User: Which surface of the RQC domain-containing protein from Methanobacterium does this minibinder cover?

Target: MPYMICKKCDVYYEIADENAEKDLKSCQCGSKMKYYEKLEDFLNSKERKTNGNSIPVIERLVIDYESAISRIILQCMLEIPIELGIKRFMLILNGKESPFITKYKLYKLKTYGMLSNYTEEQLRIIIDSIIENGFLKTEYKSEYEGSYLELTDKGKFFLNVGDNIEMGFLKKVIK

Starting binder: PRFYMKPRDYKSREEVFETFEEVVGEDKELRRILRETKRKAKNFNAKTLAYVFQYILELYNKQ

Predicted starting complex, target first:
């Protein structure tokens, strides 16, 4: 969880995204605020005032359960060694049987069938939302082969970062 | 300390919760997370819960 901190006033602001950073670069006192990716980075920095009064306690480890579903979906895409479209992708997540799953031994994937509790329609809505938010993309291959799914740089970054990035856009779809 | 939960086929949500509780013992933060998960992830099946707990332990072990 990133913060904007004014070391002069010992005030910090929890920011939700990069747009909030653009809006909060200066404190009311006129001093430039500094960006810290984690509050503990500020608490351990040389710029911290020891007499800055009570700085709120660092937030505890927070789990975004909606992001867990997204993480499973993106991890599944990373595990698949072939190009495929959304229909075949959903079969793998649902743990269905089909000739292509048997041929490529996709039933052996760690993520195979992890989302079997969702219907195909629910999975489609979830995956479409992930595409709309830039974690996956559809690549056109040809008129005969159609399109396939690909993990974006944003999706790869999300998988590599150990942080609990909010996936609030999935809240209406995931219970 | 470092905590590890084996990846395997858990037969129920209850087995996953019991396994996680046994692994984390008396760790206050991980026990808080166990209670929070029970409340917030009621619709997760056993496979999803096991994945989530393994991921949580990875995050915790990196601290």

Reply: Its second and third helices and their connecting loop cover a target helix bearing Tyr65, Ile69, Arg71 and Ile72, plus loops around Leu61, Met114 and Asp163. All structures and binding outcomes here are computed, not measured. Each design is compared with the template, the best binder so far.

User: What does the binder swap Thr48Ala do?

Reply: Predicted affinity increases greatly, making this the template. In helix 3, threonine packs on target Ile72 and hydrogen-bonds to the Met114 backbone; alanine simply rests against Met114. The smaller side chain probably lets the binder resettle, with its Phe44 reaching target Ala68 and its Lys47 bonding to the target's Lys110 backbone.

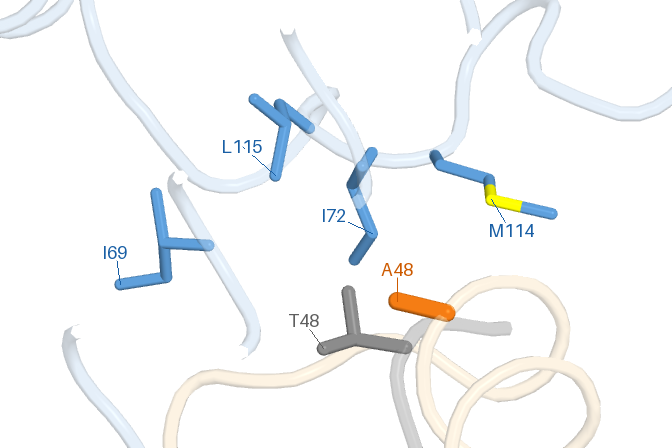
Thr48Ala near target Ile72 and Met114, with the old side chain gray, the new one orange and target residues blue. Here and below, any dashes link polar atoms that lie close in one sampled model; the text goes by what most predictions agree on, which may be fewer bonds.

User: And Asn43Asp + Ala48Glu?

Reply: The calculation strongly disfavors it and finds no reliable pose. Loop residue Asn43 normally bonds through its backbone to target Asn117. Glutamate at 48 may be too large and charged to lie against target Met114.

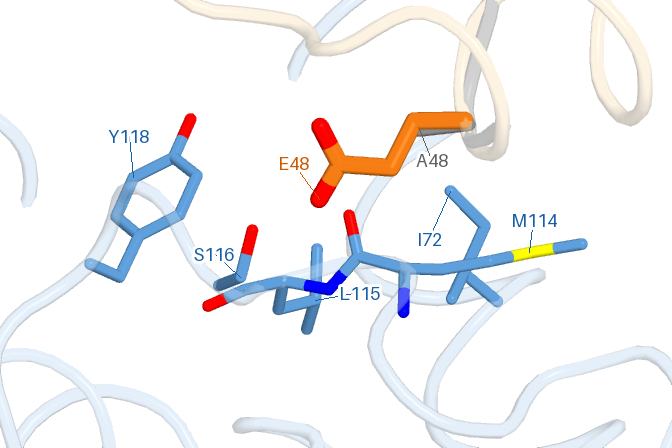
Ala48Glu overlaid on the template pose, near target Ile72 and Met114.

User: What about Glu29Lys + Thr37Met + Asn45Ser + Lys47Leu?

Reply: This design is far less likely to bind, by the model, and its placement is uncertain. Positions 29 and 37 in helix 2 contribute little contact, but the template's Asn45 and Lys47 hydrogen-bond along the target loop from Lys110 to Ser116. Shorter serine and nonpolar leucine may break that network, though no swap is isolated.

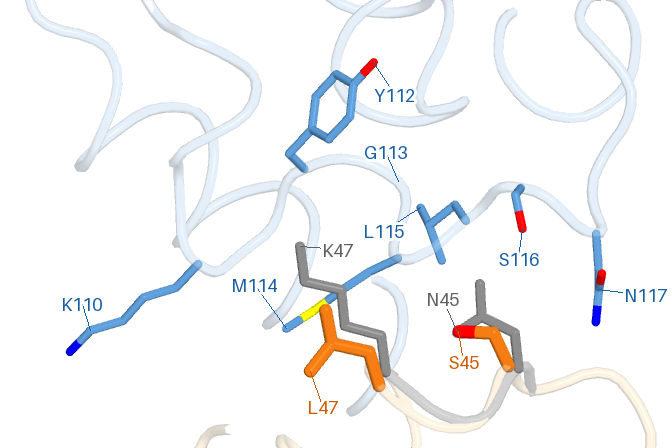
Asn45Ser + Lys47Leu overlaid on the template pose, near target Lys110, Met114 and Ser116.

User: Asn43Asp alone?

Reply: Predicted affinity is essentially unchanged, so the template stays. Aspartate keeps the backbone bond to target Asn117 and touches Tyr118, while binder Phe44 loses target Tyr65. This points to Glu48 as the problem in the earlier pair.

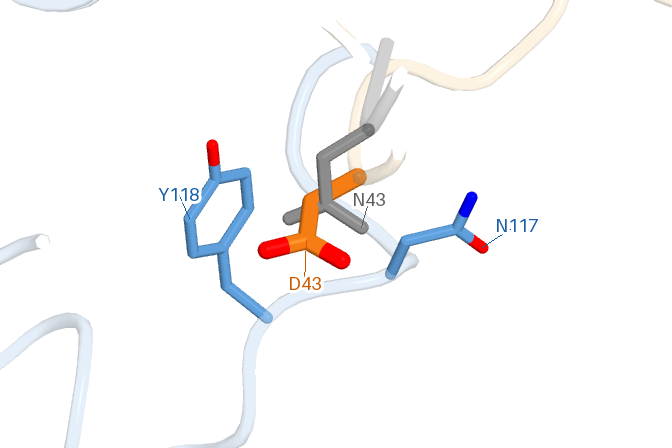
Asn43Asp beside target Asn117 and Tyr118.

User: How does Glu29Phe + Lys40Val fare?

Reply: Predicted affinity drops sharply, with no dependable pose. The template's Glu29 has no stable partner, whereas its Lys40, in helix 2, lies against target Tyr65. Short, branched valine may cover that ring poorly, but either swap could be responsible.

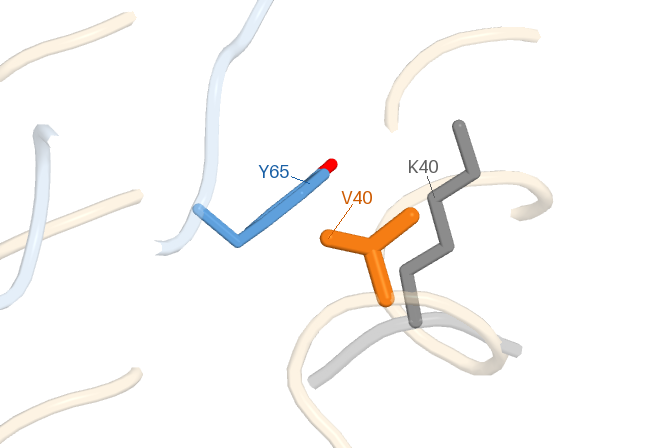
Lys40Val overlaid on the template pose, near target Tyr65.

User: And Glu29Arg?

Reply: It is disfavored by the calculation. Arginine forms a salt bridge with target Glu59 where glutamate had no lasting contact, so the contacts don't explain the decline.

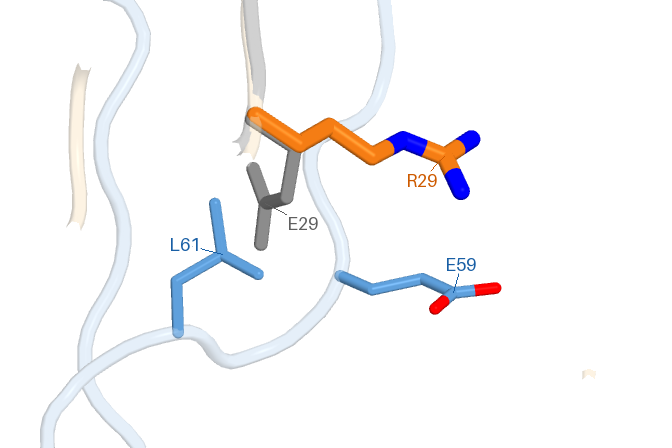
Glu29Arg near target Glu59 and Leu61, with the old binder overlaid on the new pose.

User: What happens with Ala48Met + Tyr51Glu?

Reply: Binding becomes much less likely, by the model, and no convincing pose emerges. Binder Tyr51, in helix 3, normally covers target Ile72 and Met114. Glutamate would put charge on that greasy patch, and methionine may crowd position 48.

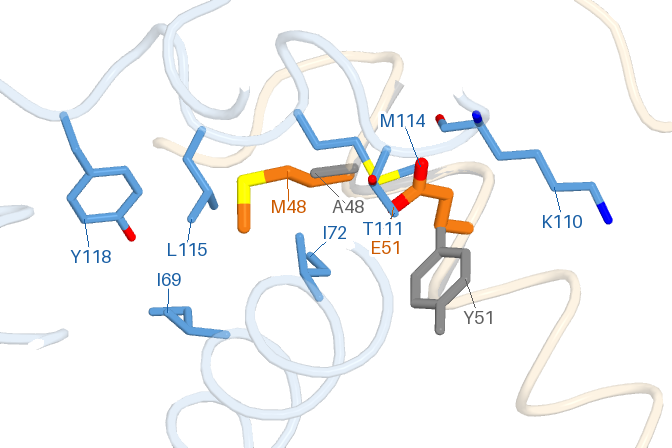
Ala48Met + Tyr51Glu overlaid on the template pose, near target Ile72 and Met114.

User: Lys47Leu + Tyr55Gln?

Reply: This pair is heavily disfavored by the calculation, leaving the pose unresolved. Leucine cannot reproduce lysine's bonds to the backbone of target Lys110 and Tyr112. Further along helix 3, glutamine removes a ring that packs against and hydrogen-bonds to target Arg71. Either loss could matter.

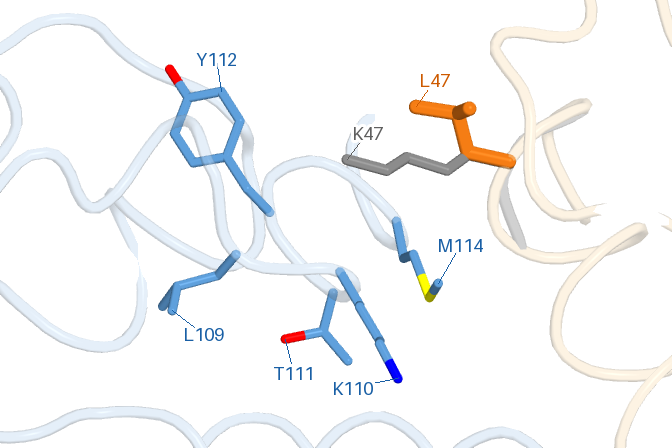
Lys47Leu overlaid on the template pose, near target Lys110 and Tyr112.

User: What does Lys40Met do?

Reply: Predicted affinity decreases greatly. Methionine keeps lysine's contact with target Tyr65 and adds Leu39, Leu61 and Val62, but the binder shifts. Its Asn43 loses target Asn117, and its Phe44 leaves target Tyr65 and Ala68. The new hydrophobic contacts seem to come at the connecting loop's expense.

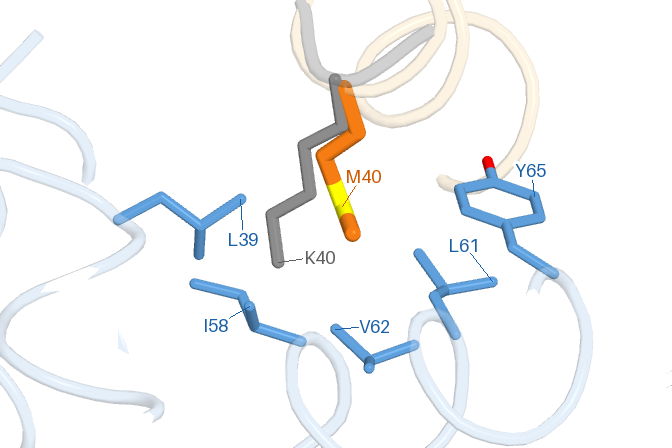
Lys40Met near target Leu39, Leu61, Val62 and Tyr65, with the old binder overlaid on the new pose.

User: And Pro7Phe + Arg32Lys + Tyr55Gln + Leu59Glu?

Reply: The design is about as likely to bind, by the model, and is not carried forward. Gln55 gives up target Arg71, while Phe7, in a binder loop, gains target Lys110. The new Lys32 and Glu59 only graze the target, where their predecessors did little. Tolerance of Gln55 casts suspicion on Leu47 earlier, although Phe7 may compensate here.

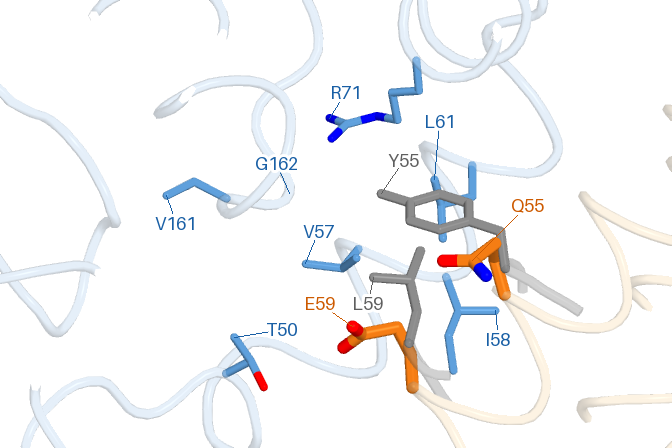
Tyr55Gln + Leu59Glu near target Ile58, Leu61 and Arg71.

User: How about Pro1Gln + Tyr51Phe?

Reply: The calculation favors it, and it becomes the template. Neither residue at position 1 holds a target contact. Phe51 keeps tyrosine's packing on target Ile72 and Met114 and adds Arg71 and Gln75. The pose shifts, and binder Asn43 gains a bond to the target's Asn117 backbone and contact with Tyr118. Losing the hydroxyl may let the ring fit differently, though that swap isn't isolated.

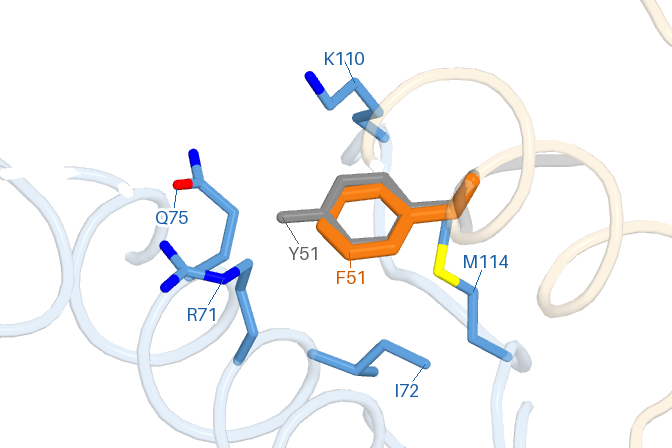
Tyr51Phe among target Arg71, Ile72, Gln75 and Met114.

User: What does Asn43Asp do on this template?

Reply: Here predicted affinity decreases. Aspartate retains its own backbone bond to target Asn117 but loses the second bond and the Tyr118 contact. Unlike asparagine, its side chain cannot donate a hydrogen bond, which may explain why a previously neutral swap now has a cost.

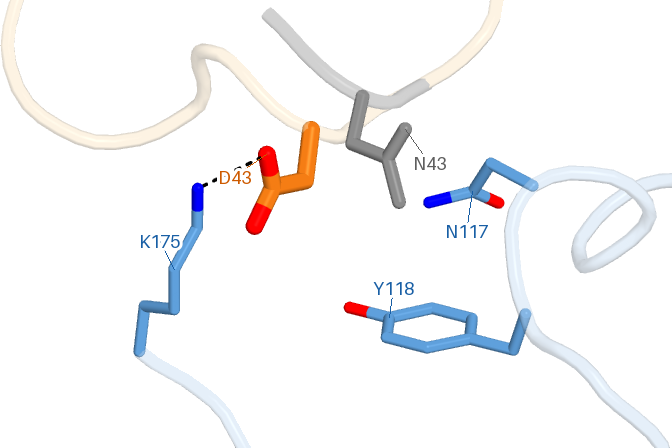
Asn43Asp near target Asn117, Tyr118 and Lys175.

User: And Lys40Asp?

Reply: The model makes this design less likely to bind. Aspartate still touches target Tyr65, but binder Glu36 loses its packing on that residue and binder Thr37 its hydrogen bonds to it. A short acid seems to support this arrangement less well than lysine.

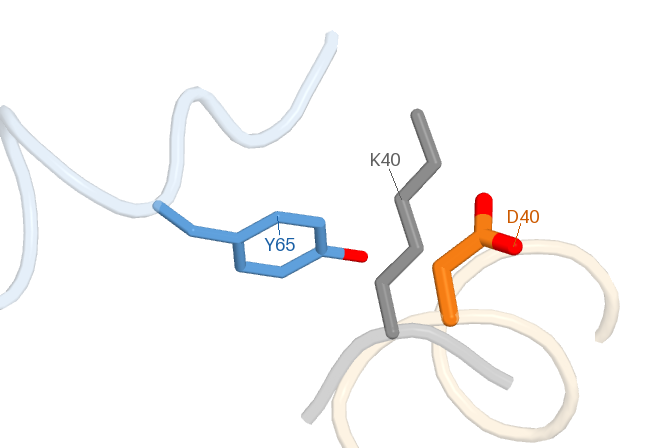
Lys40Asp beside target Tyr65.

User: What about Glu29Gln + Arg32Lys + Tyr55Phe + Tyr60Glu?

Reply: Predicted affinity falls steeply. In this template, binder Glu29 and Arg32 bond to the target's Leu61 backbone, and binder Tyr60, in helix 3, packs on its side chain. Their replacements lose all three contacts. Phe55 stays on target Arg71 without tyrosine's hydrogen bonds, and the pose moves. Releasing Leu61 is a plausible cause.

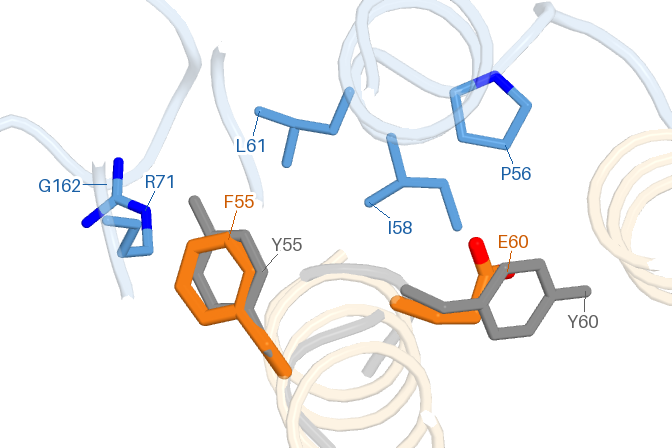
Tyr55Phe + Tyr60Glu near target Leu61 and Arg71, with the old binder overlaid on the new pose.

User: Lys62Gln?

Reply: It is strongly disfavored by the calculation. Lysine, at the end of helix 3, only brushes target Val161, and glutamine has no stable contact. The binder shifts and its Tyr55 loses a bond to the target's Asp163 backbone, but lysine's slight contact doesn't explain so large an effect.

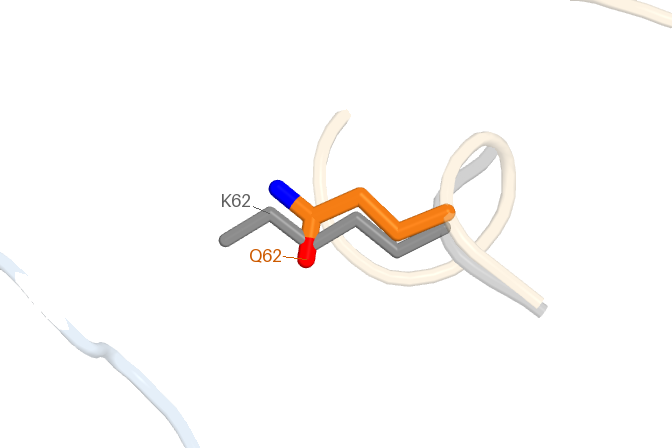
Lys62Gln, with the old binder overlaid on the new pose and no target residue near enough to draw.

User: And Lys6Pro + Ala41Phe + Phe51Tyr + Tyr55Phe?

Reply: Predicted affinity increases, so this becomes the template. In the connecting loop, Ala41 touches only target Tyr65, whereas Phe41 spans Ile63, Tyr65 and Ala68. Phe55 trades hydrogen bonds for packing on target Ile63, Gly162 and Asp163 while keeping Arg71. The restored Tyr51 loses target Gln75, and position 6 stays off the interface. Broader hydrophobic coverage may explain the gain, but no single swap can be credited.

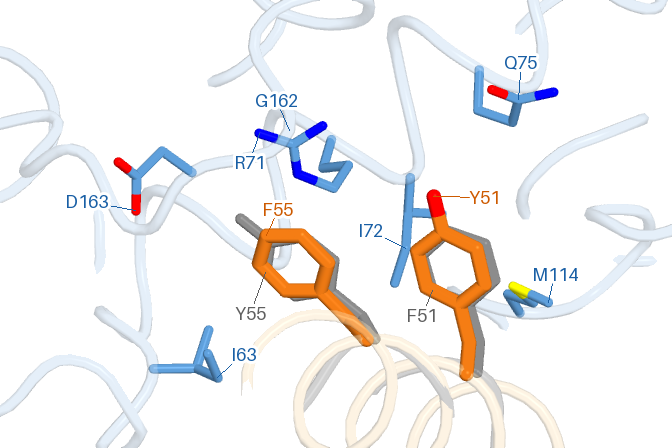
Phe51Tyr + Tyr55Phe near target Ile63, Arg71, Ile72 and Met114.

User: Which design is best overall?

Reply: That one, which carries Pro1Gln + Lys6Pro + Ala41Phe + Thr48Ala + Tyr55Phe relative to the start. It is far more likely to bind, by the model, and its predicted interface is confident.

Final binder: QRFYMPPRDYKSREEVFETFEEVVGEDKELRRILRETKRKFKNFNAKALAYVFQFILELYNKQ

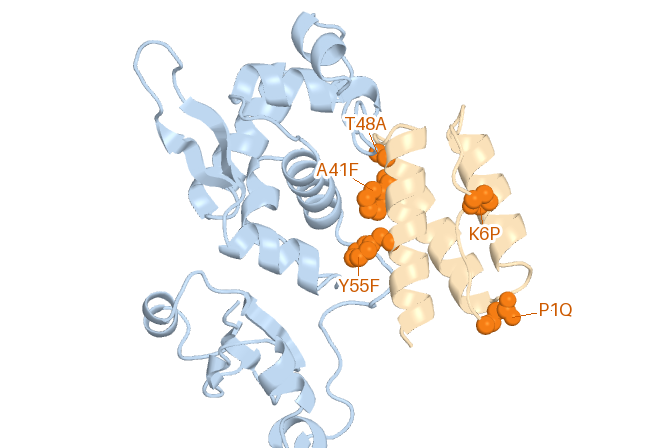
The final complex, target pale blue and binder pale orange, with side chains that differ from the start as orange spheres.

User: So what does this target want from a binder?

Reply: The predictions favor small alanine at binder position 48, against target Met114, with aromatic rings at 41, 44, 51 and 55 covering the target from Ile63 to Ile72. They favor hydrogen-bond donors, Asn45 and Lys47, along the target loop around Met114, with Asn43 beside target Asn117. The best design also keeps Lys40 against target Tyr65, Ile33 and Tyr60 against target Leu61, and Lys62 bonded to the target's Gly162 backbone.

They argue against replacing Lys40 or Lys62 and, from combined swaps only, against bulk at 48, leucine at 47 and acid at 51. An added salt bridge or hydrophobic contact does not by itself raise predicted affinity, especially if it displaces the binder's connecting loop.